Researcher: The target is a cyclic nucleotide-binding domain-containing protein from Desulfosarcina, possibly just one domain of it.

Target sequence: MESAASIPLTDRILHLKNIEIFADLSVNELAAVASVTQEAFFDAGDVVFREGDHGDTLFLILDGDVAVIKDCNVDKAIELDSIGAGDYFGEMALFGDDRRSATIQVKNEARFLTLHKLELQEIVREYPQIALHVCRVLSMRIRRLHGKISDHSC

The starting design is a 90-residue minibinder: MSRRSRSRRRSREERREELREEFEEAEEEMLEQLEELLKDYQEVKEKYEKSGNEDDLREYLKHHRNIMRFLQDLFEFLKEELEEMEEIAR

Modelled complex:
């Protein structure tokens, strides 16, 4: 067991800077976010959460790969995407009582930083510009969904 | 695909595009307003940081509350649209 597996604050800041939604934050803003992150570890095959679960935590991928799986009813599960280091998931949970929109399954051993919505809300009170960056990322996601809908024929 | 079928499909696409454009226009206006609020907030924050007086602190806190309220409204606006779009995409 790695008893010294805790990631120093400075390394957390560097990881956060590589994440799209935090990339434009100042060093002070990154430090504030980094100070409230926690580490999470999952083995290959583990399910981080399932579509429909209540969620309140954003996951930032430090290492490893995860599958994004949709339509997890009894008859059909479709892997939509595979994402890895520098990516994130679970950001929709930050909007209150949203349910998880997809199942996340770890493809190989993975490490994450986690950010709870209550902690983010406290940070936003001090640094409201963080919320602007989050809103811009959400806006881009909505625009991508608009594009998908316009491509469907039925 | 018949000519009538293609015509009806284009009409639906035109309507979806109009709804998308309406959302994007409203979203853009809200994000621009937020940027203005943040600029005003930063000016008031800097003024308080230089002066340290109570009147500037009150103004700074007032702007902070205004931004937080606006952010709550913006989050709700984005959340509702995203939920609607995900429903349609199913």

What is the site like?

Modeller: It is mostly helical, with hydrophobic side chains among charged ones and a few loop and strand residues. Everything said here about structures and binding is computed, not measured.

Researcher: With the starting design as the template, what does Ile88Val in the binder's second helix do?

Modeller: It is predicted to leave binding about the same. The swap removes one carbon, and neither version has a reliable placement on the target. The template stays.

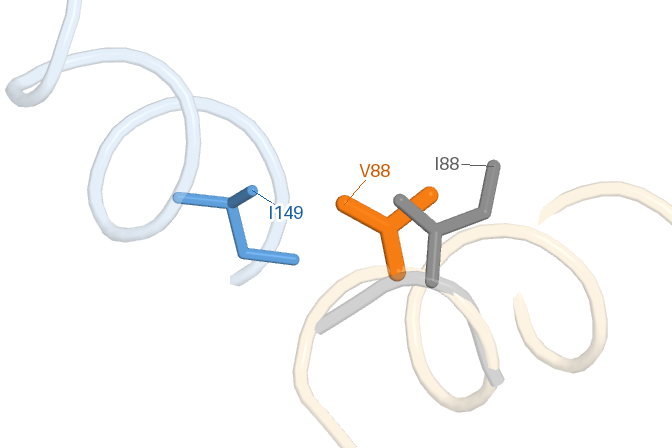
Ile88Val near target Ile149, with the old binder overlaid on the new pose and, as in all close-ups, the old side chain gray, the new orange and target residues blue. Only one of the repeated predictions is pictured each time, with dashes for its possible hydrogen bonds; a bond that most other predictions lack is treated as absent in the text.

Researcher: And Leu71Gly/Phe75Val, in the same helix?

Modeller: That mutant is predicted to weaken binding. Both swaps shed hydrophobic surface, and glycine tends to loosen helices, but without a dependable pose those explanations are guesses.

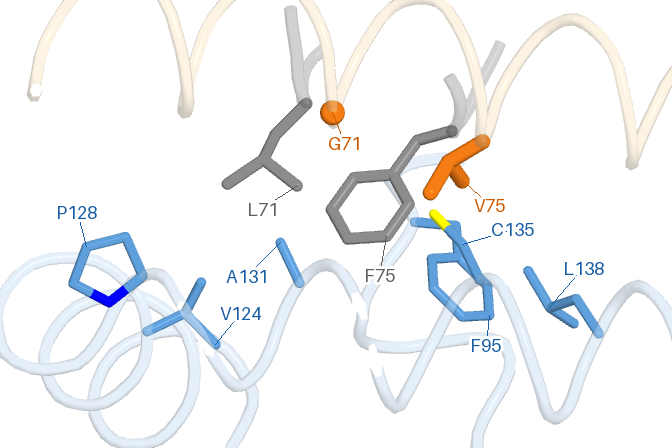
Leu71Gly/Phe75Val with target Phe95, Ala131, Cys135 and Leu138.

Researcher: What about Glu24Asp/Lys79Glu, one in each helix?

Modeller: The pair is predicted to diminish binding. One swap shortens an acid and the other reverses a charge. The binder's placement remains uncertain, so no contact explains the decline.

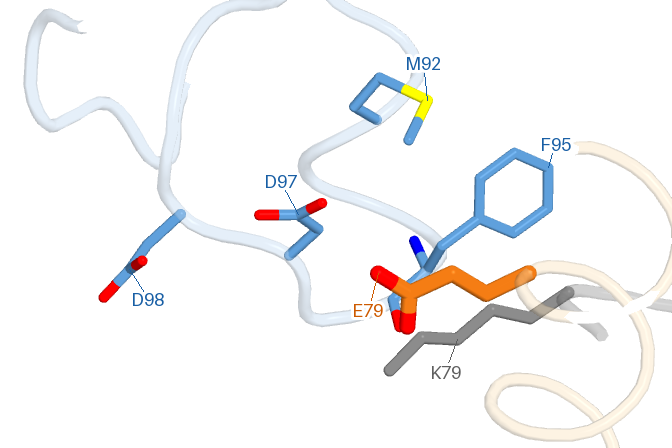
Lys79Glu with target Met92, Phe95, Asp97 and Asp98.

Researcher: How does Leu71Trp/Leu78Ser fare?

Modeller: Binding is predicted to weaken, so the template stands. The second helix gains a bulky ring and trades a leucine for a small polar residue, still without settling on the target.

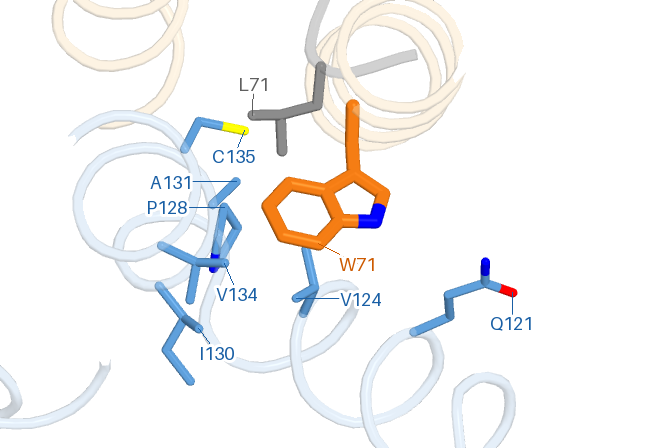
Leu71Trp with target Val124, Pro128, Ala131 and Cys135.

Researcher: And Leu38Ile, in the first helix?

Modeller: It is predicted to strengthen binding greatly, and this mutant becomes the template. The binder now adopts a well-defined pose, with its Ile38 against target Pro128. Isoleucine matches leucine in size but branches nearer the backbone, so shape probably makes the difference.

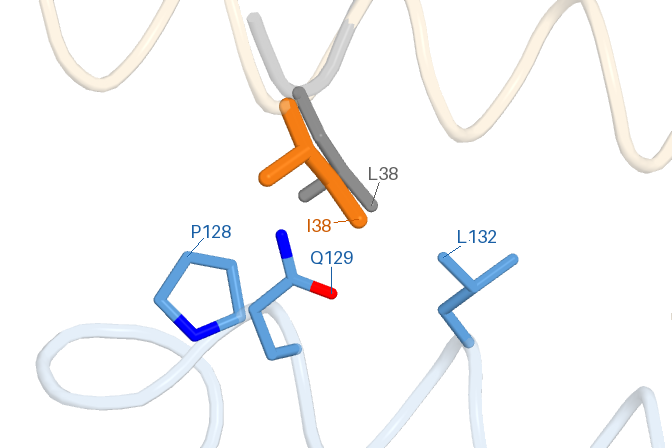
Leu38Ile with target Pro128, Gln129 and Leu132, the old binder overlaid on the new pose.

Researcher: What comes of Lys45Asp/Glu76Thr?

Modeller: This mutant is predicted to diminish binding sharply. Lys45, in the binder's first helix, forms a salt bridge with target Glu126, while Glu76 in the second has no lasting partner. After the swaps, the defined pose is gone. Aspartate may repel Glu126, though its effect is not isolated.

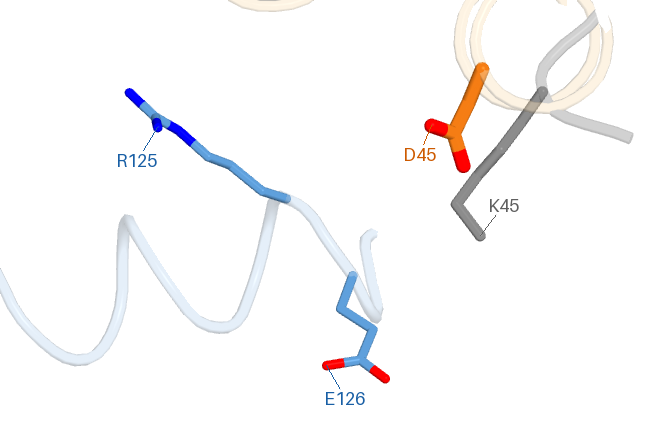
Lys45Asp with target Arg125 and Glu126.

Researcher: And Ile38Ala?

Modeller: On its own, it is predicted to weaken binding greatly, leaving no reliable pose. Alanine is probably too short to rest on target Pro128 as isoleucine does. Since leucine also fares poorly, this position seems to need both bulk and a particular shape.

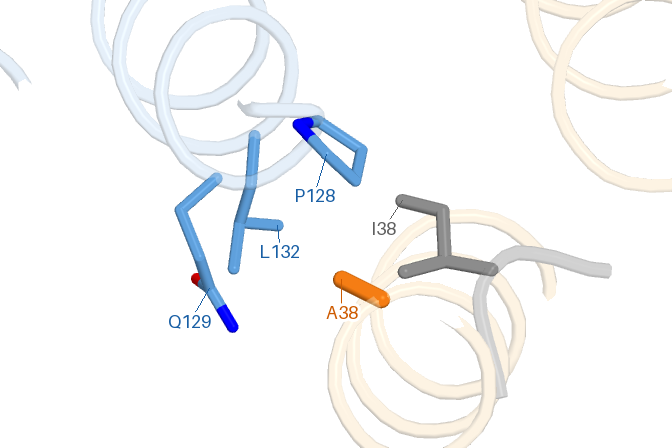
Ile38Ala with target Pro128, Gln129 and Leu132.

Researcher: What does Arg16His/Leu74Asp do?

Modeller: It is predicted to diminish binding. In the first helix, binder residue 16 trades a hydrogen bond to target Ser153 for one to His146, plus packing against His146 and Ile149. In the second, residue 74 loses its contact with target Cys135. Putting a charge by that nonpolar patch may be the cost, although contacts also shift elsewhere.

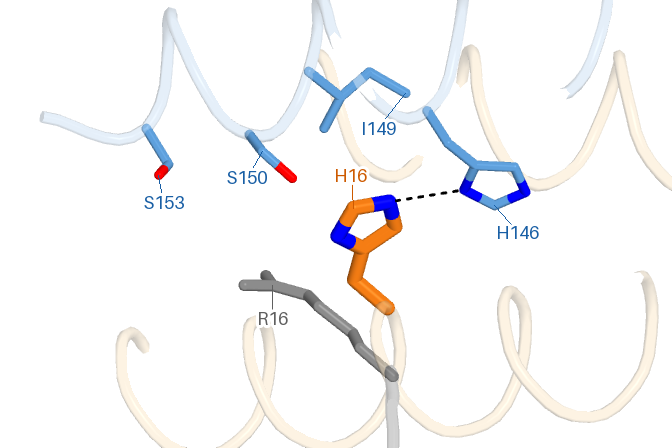
Arg16His with target His146, Ile149, Ser150 and Ser153.

Researcher: How about Glu35Asp/Leu78Ala?

Modeller: Binding is predicted to weaken severely, and the placement becomes uncertain. In the template, first-helix Glu35 touches target Leu132 and pairs with Arg136, while second-helix Leu78 meets target Ile142. Both replacements are shorter, so either could fall out of reach.

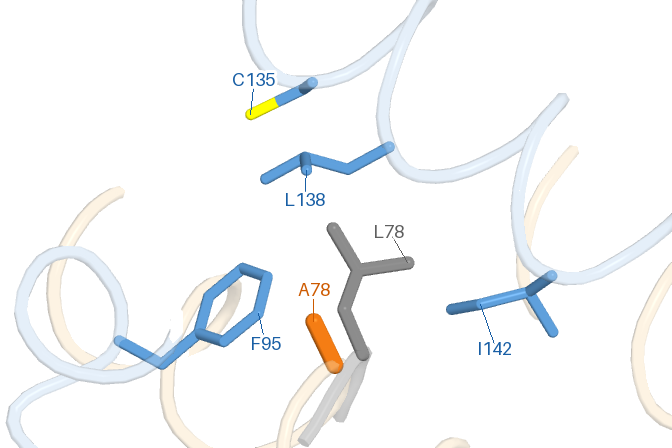
Leu78Ala with target Cys135, Leu138 and Ile142, the mutant overlaid on the template's pose.

Researcher: And Phe23Ile/Glu81Gln, one in each helix?

Modeller: Predicted binding is essentially unchanged, and the template stays. Both positions lose contact with target His146, though Gln81 still touches target Ile142. Binder Glu28 gains a salt bridge to target Arg143, which may compensate.

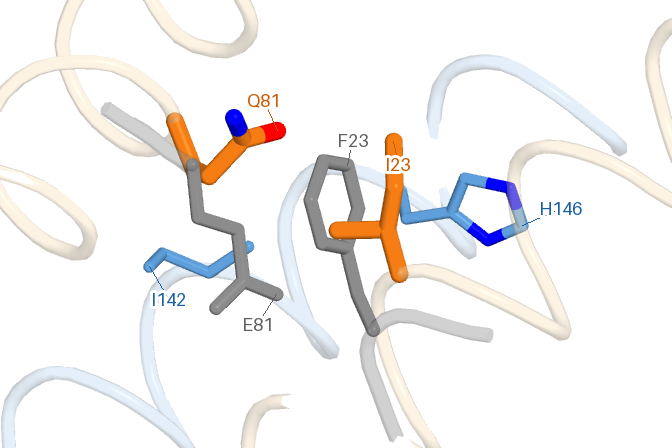
Phe23Ile/Glu81Gln with target Ile142 and His146.

Researcher: What about Lys45Asp/Glu83Asp?

Modeller: Together they are predicted to diminish binding greatly, with no dependable pose left. Binder Glu83, in the second helix, has no steady contact to lose, whereas Lys45 has its bridge to target Glu126. Two collapses sharing Lys45Asp make that swap the likely cause.

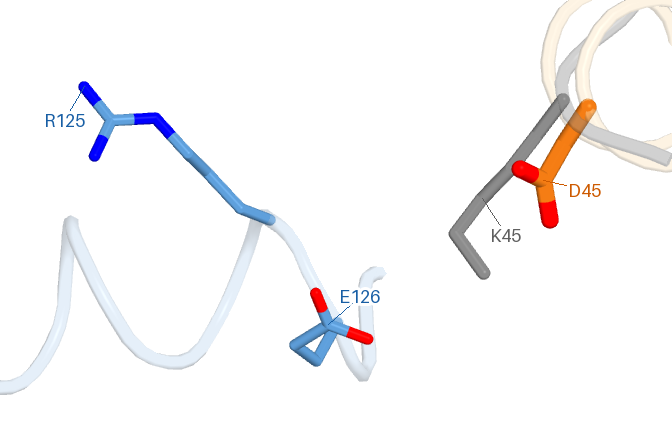
Lys45Asp with target Arg125 and Glu126, the mutant overlaid on the template's pose.

Researcher: And Leu78Val/Met85Pro, both in the second helix?

Modeller: This pair is predicted to weaken binding drastically, and the pose is lost. Template Leu78 lies against target Ile142, and Met85 against target Leu145, His146 and Ile149. Valine shortens the reach and proline disrupts helices, so either or both may be responsible.

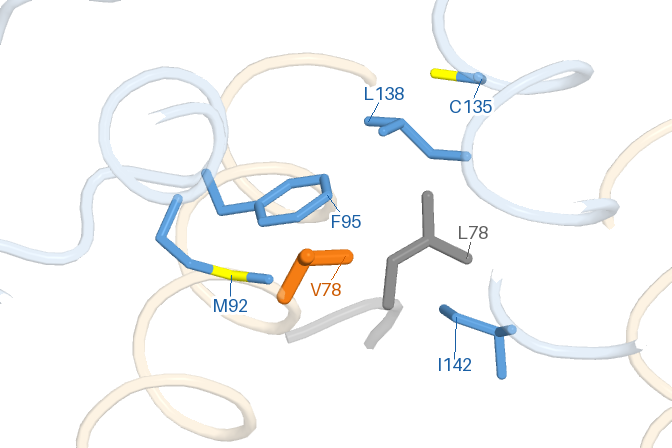
Leu78Val with target Cys135, Leu138 and Ile142, the mutant overlaid on the template's pose.

Researcher: What happens with Lys50Glu/Ala89Leu?

Modeller: It is predicted to boost binding, and both swaps enter the template. Near the end of the second helix, Ala89 only grazes target Ile149, whereas leucine reaches target Lys148, Ile149 and His152. Binder Lys79 also gains a salt bridge to target Asp98. First-helix residue 50 has no stable contact either way, so the added packing is the likelier explanation, though unproven.

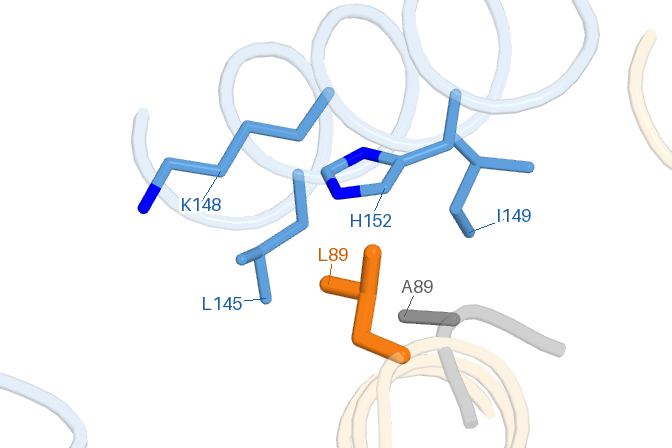
Ala89Leu with target Leu145, Lys148, Ile149 and His152.

Researcher: And Gln42Ile/Leu71Tyr?

Modeller: Binding is predicted to hold about level, so neither is kept. First-helix residue 42 touches target Pro128 in both forms. Binder residue 71 keeps target Ala131 but exchanges Phe95 for Cys135. Gains and losses elsewhere may cancel out.

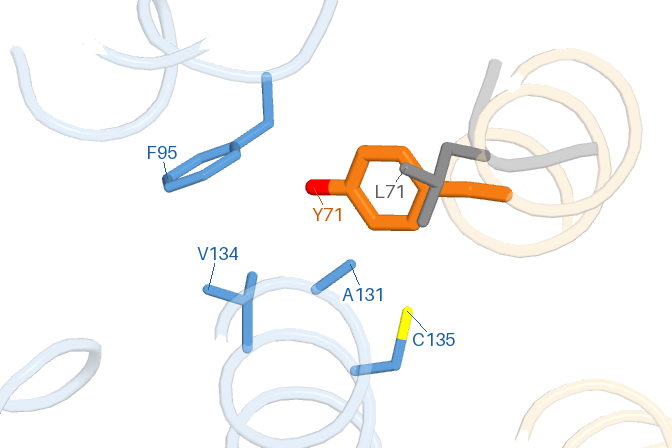
Leu71Tyr with target Phe95, Ala131, Val134 and Cys135.

Researcher: How does Leu34Trp, in the first helix, fare?

Modeller: It is predicted to diminish binding greatly. Tryptophan keeps leucine's contact with target Leu132 and adds Pro128. Other contacts appear too, but binder Glu24, Glu27 and Glu35 lose their packing against target Arg143, Ser139 and Leu132, respectively. The large ring may nudge the helix out of its seat.

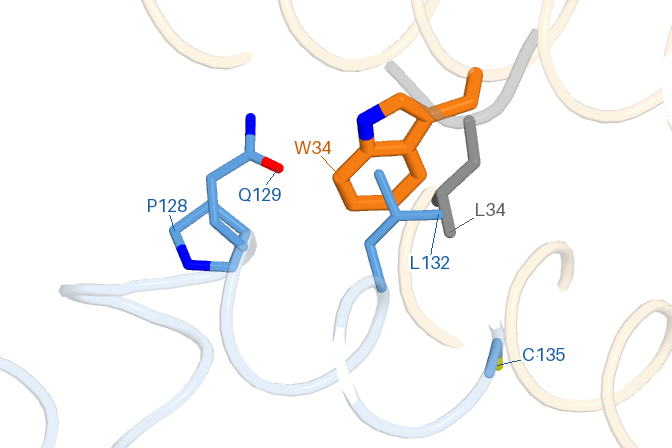
Leu34Trp with target Pro128, Gln129, Leu132 and Cys135.

Researcher: What about Tyr41Gln/Lys79Arg?

Modeller: This mutant is predicted to strengthen binding and becomes the template. First-helix Tyr41 hydrogen-bonds to the backbone of target Arg125 and touches Pro128, while glutamine merely brushes Arg125. Binder residue 79 gives up its bridge to target Asp98 and leans on Met92. Elsewhere, binder Tyr60 picks up a bond to the Arg125 backbone, and Phe75 reaches target Val134. These exchanges do not clearly explain the gain.

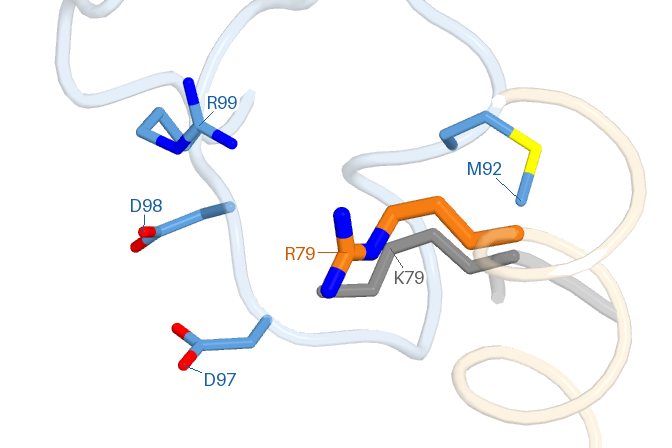
Lys79Arg with target Met92, Asp97, Asp98 and Arg99.

Researcher: And His64Gln/Arg79Lys, in the second helix?

Modeller: The pair is predicted to boost binding, and both carry forward. Binder His64 rests against target Val124 and Arg125. Glutamine keeps the Arg125 contact and hydrogen-bonds to its backbone, as binder Tyr60 lets go. The restored Lys79 touches target Met92 and regains the bridge to Asp98. Either polar interaction could contribute.

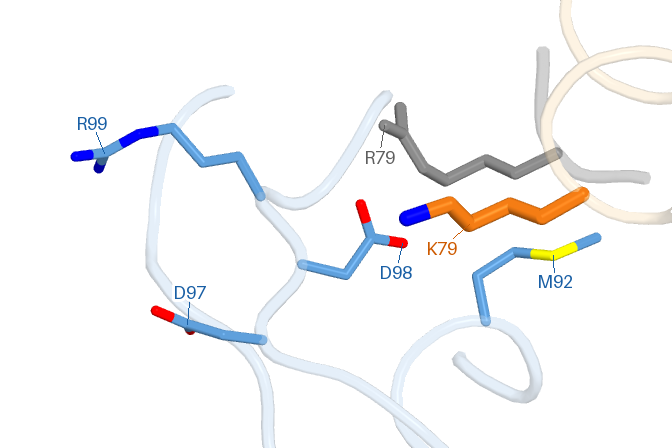
Arg79Lys with target Met92, Asp97, Asp98 and Arg99.

Researcher: What does Glu13Arg/Leu71Ile do?

Modeller: Binding is predicted to strengthen, and the template takes both. First-helix residue 13 has no steady partner before or after, and residue 71 still meets target Phe95 and Ala131. Binder Leu31 regains a contact with target Cys135, and Lys79 adds a hydrogen bond to the backbone of target Asp97. A subtly better fit is plausible, but the contacts single out neither swap.

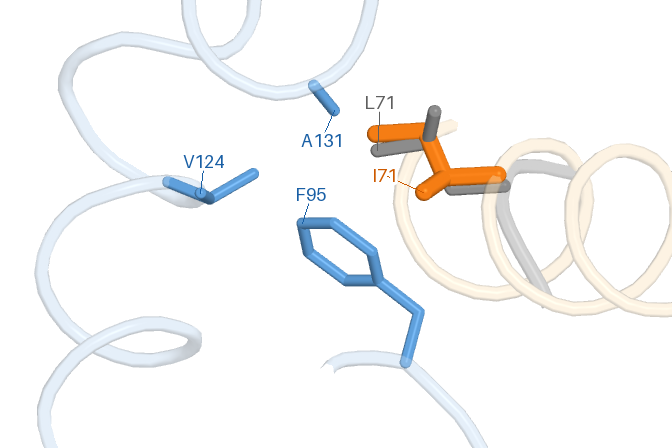
Leu71Ile with target Phe95, Val124 and Ala131.

Researcher: Which design comes out best overall?

Modeller: This latest template, which is predicted to bind far more strongly than the start and has a confidently modelled interface. It carries Glu13Arg/Leu38Ile/Tyr41Gln/Lys50Glu/His64Gln/Leu71Ile/Ala89Leu.

Its sequence: MSRRSRSRRRSRRERREELREEFEEAEEEMLEQLEELIKDQQEVKEKYEESGNEDDLREYLKHQRNIMRFIQDLFEFLKEELEEMEEILR

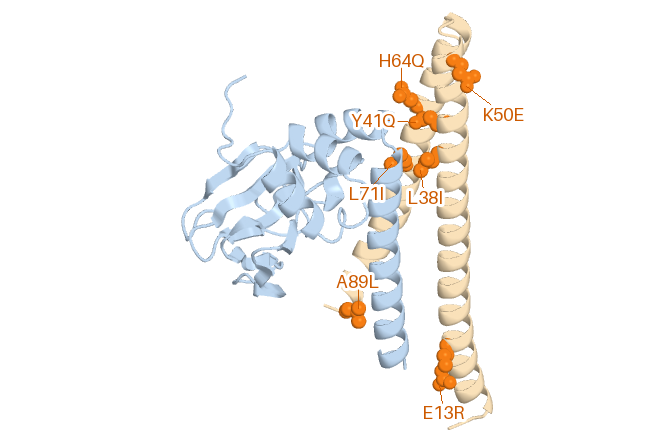
The whole final complex, with the target pale blue, the binder pale orange and side chains that differ from the start as orange spheres.

Researcher: So what does this target want from a binder?

Modeller: The predictions favor two helices laying well-fitted hydrophobic side chains along the site. On the first, the clearest preference is isoleucine at 38, against target Pro128 and Leu132, with leucine at 34 beside it. On the second, binder Ile71, Leu74, Phe75, Leu78 and Leu82 cover the patch formed by target Met92, Phe95, Ala131, Cys135, Leu138 and Ile142. Binder Met85 and Leu89 extend that cover to target Leu145 and Ile149.

Around this core, the models favor complementary polar groups. Binder Lys45 and Lys79 pair with target Glu126 and Asp98, and binder Glu27, Glu35 and Glu86 with target Arg143, Arg136 and Arg141, respectively. Glutamines at 41 and 64 hydrogen-bond to the backbone of target Arg125. Most of these preferences rest on paired swaps or the final pose alone, so they are less certain.

Single swaps argue against leucine or alanine at 38 and tryptophan at 34. Paired swaps suggest avoiding aspartate at 45 or 74, smaller side chains at 35 or 78, and proline at 85. Overall, predicted binding seems to reward matching shape and charge more than sheer bulk.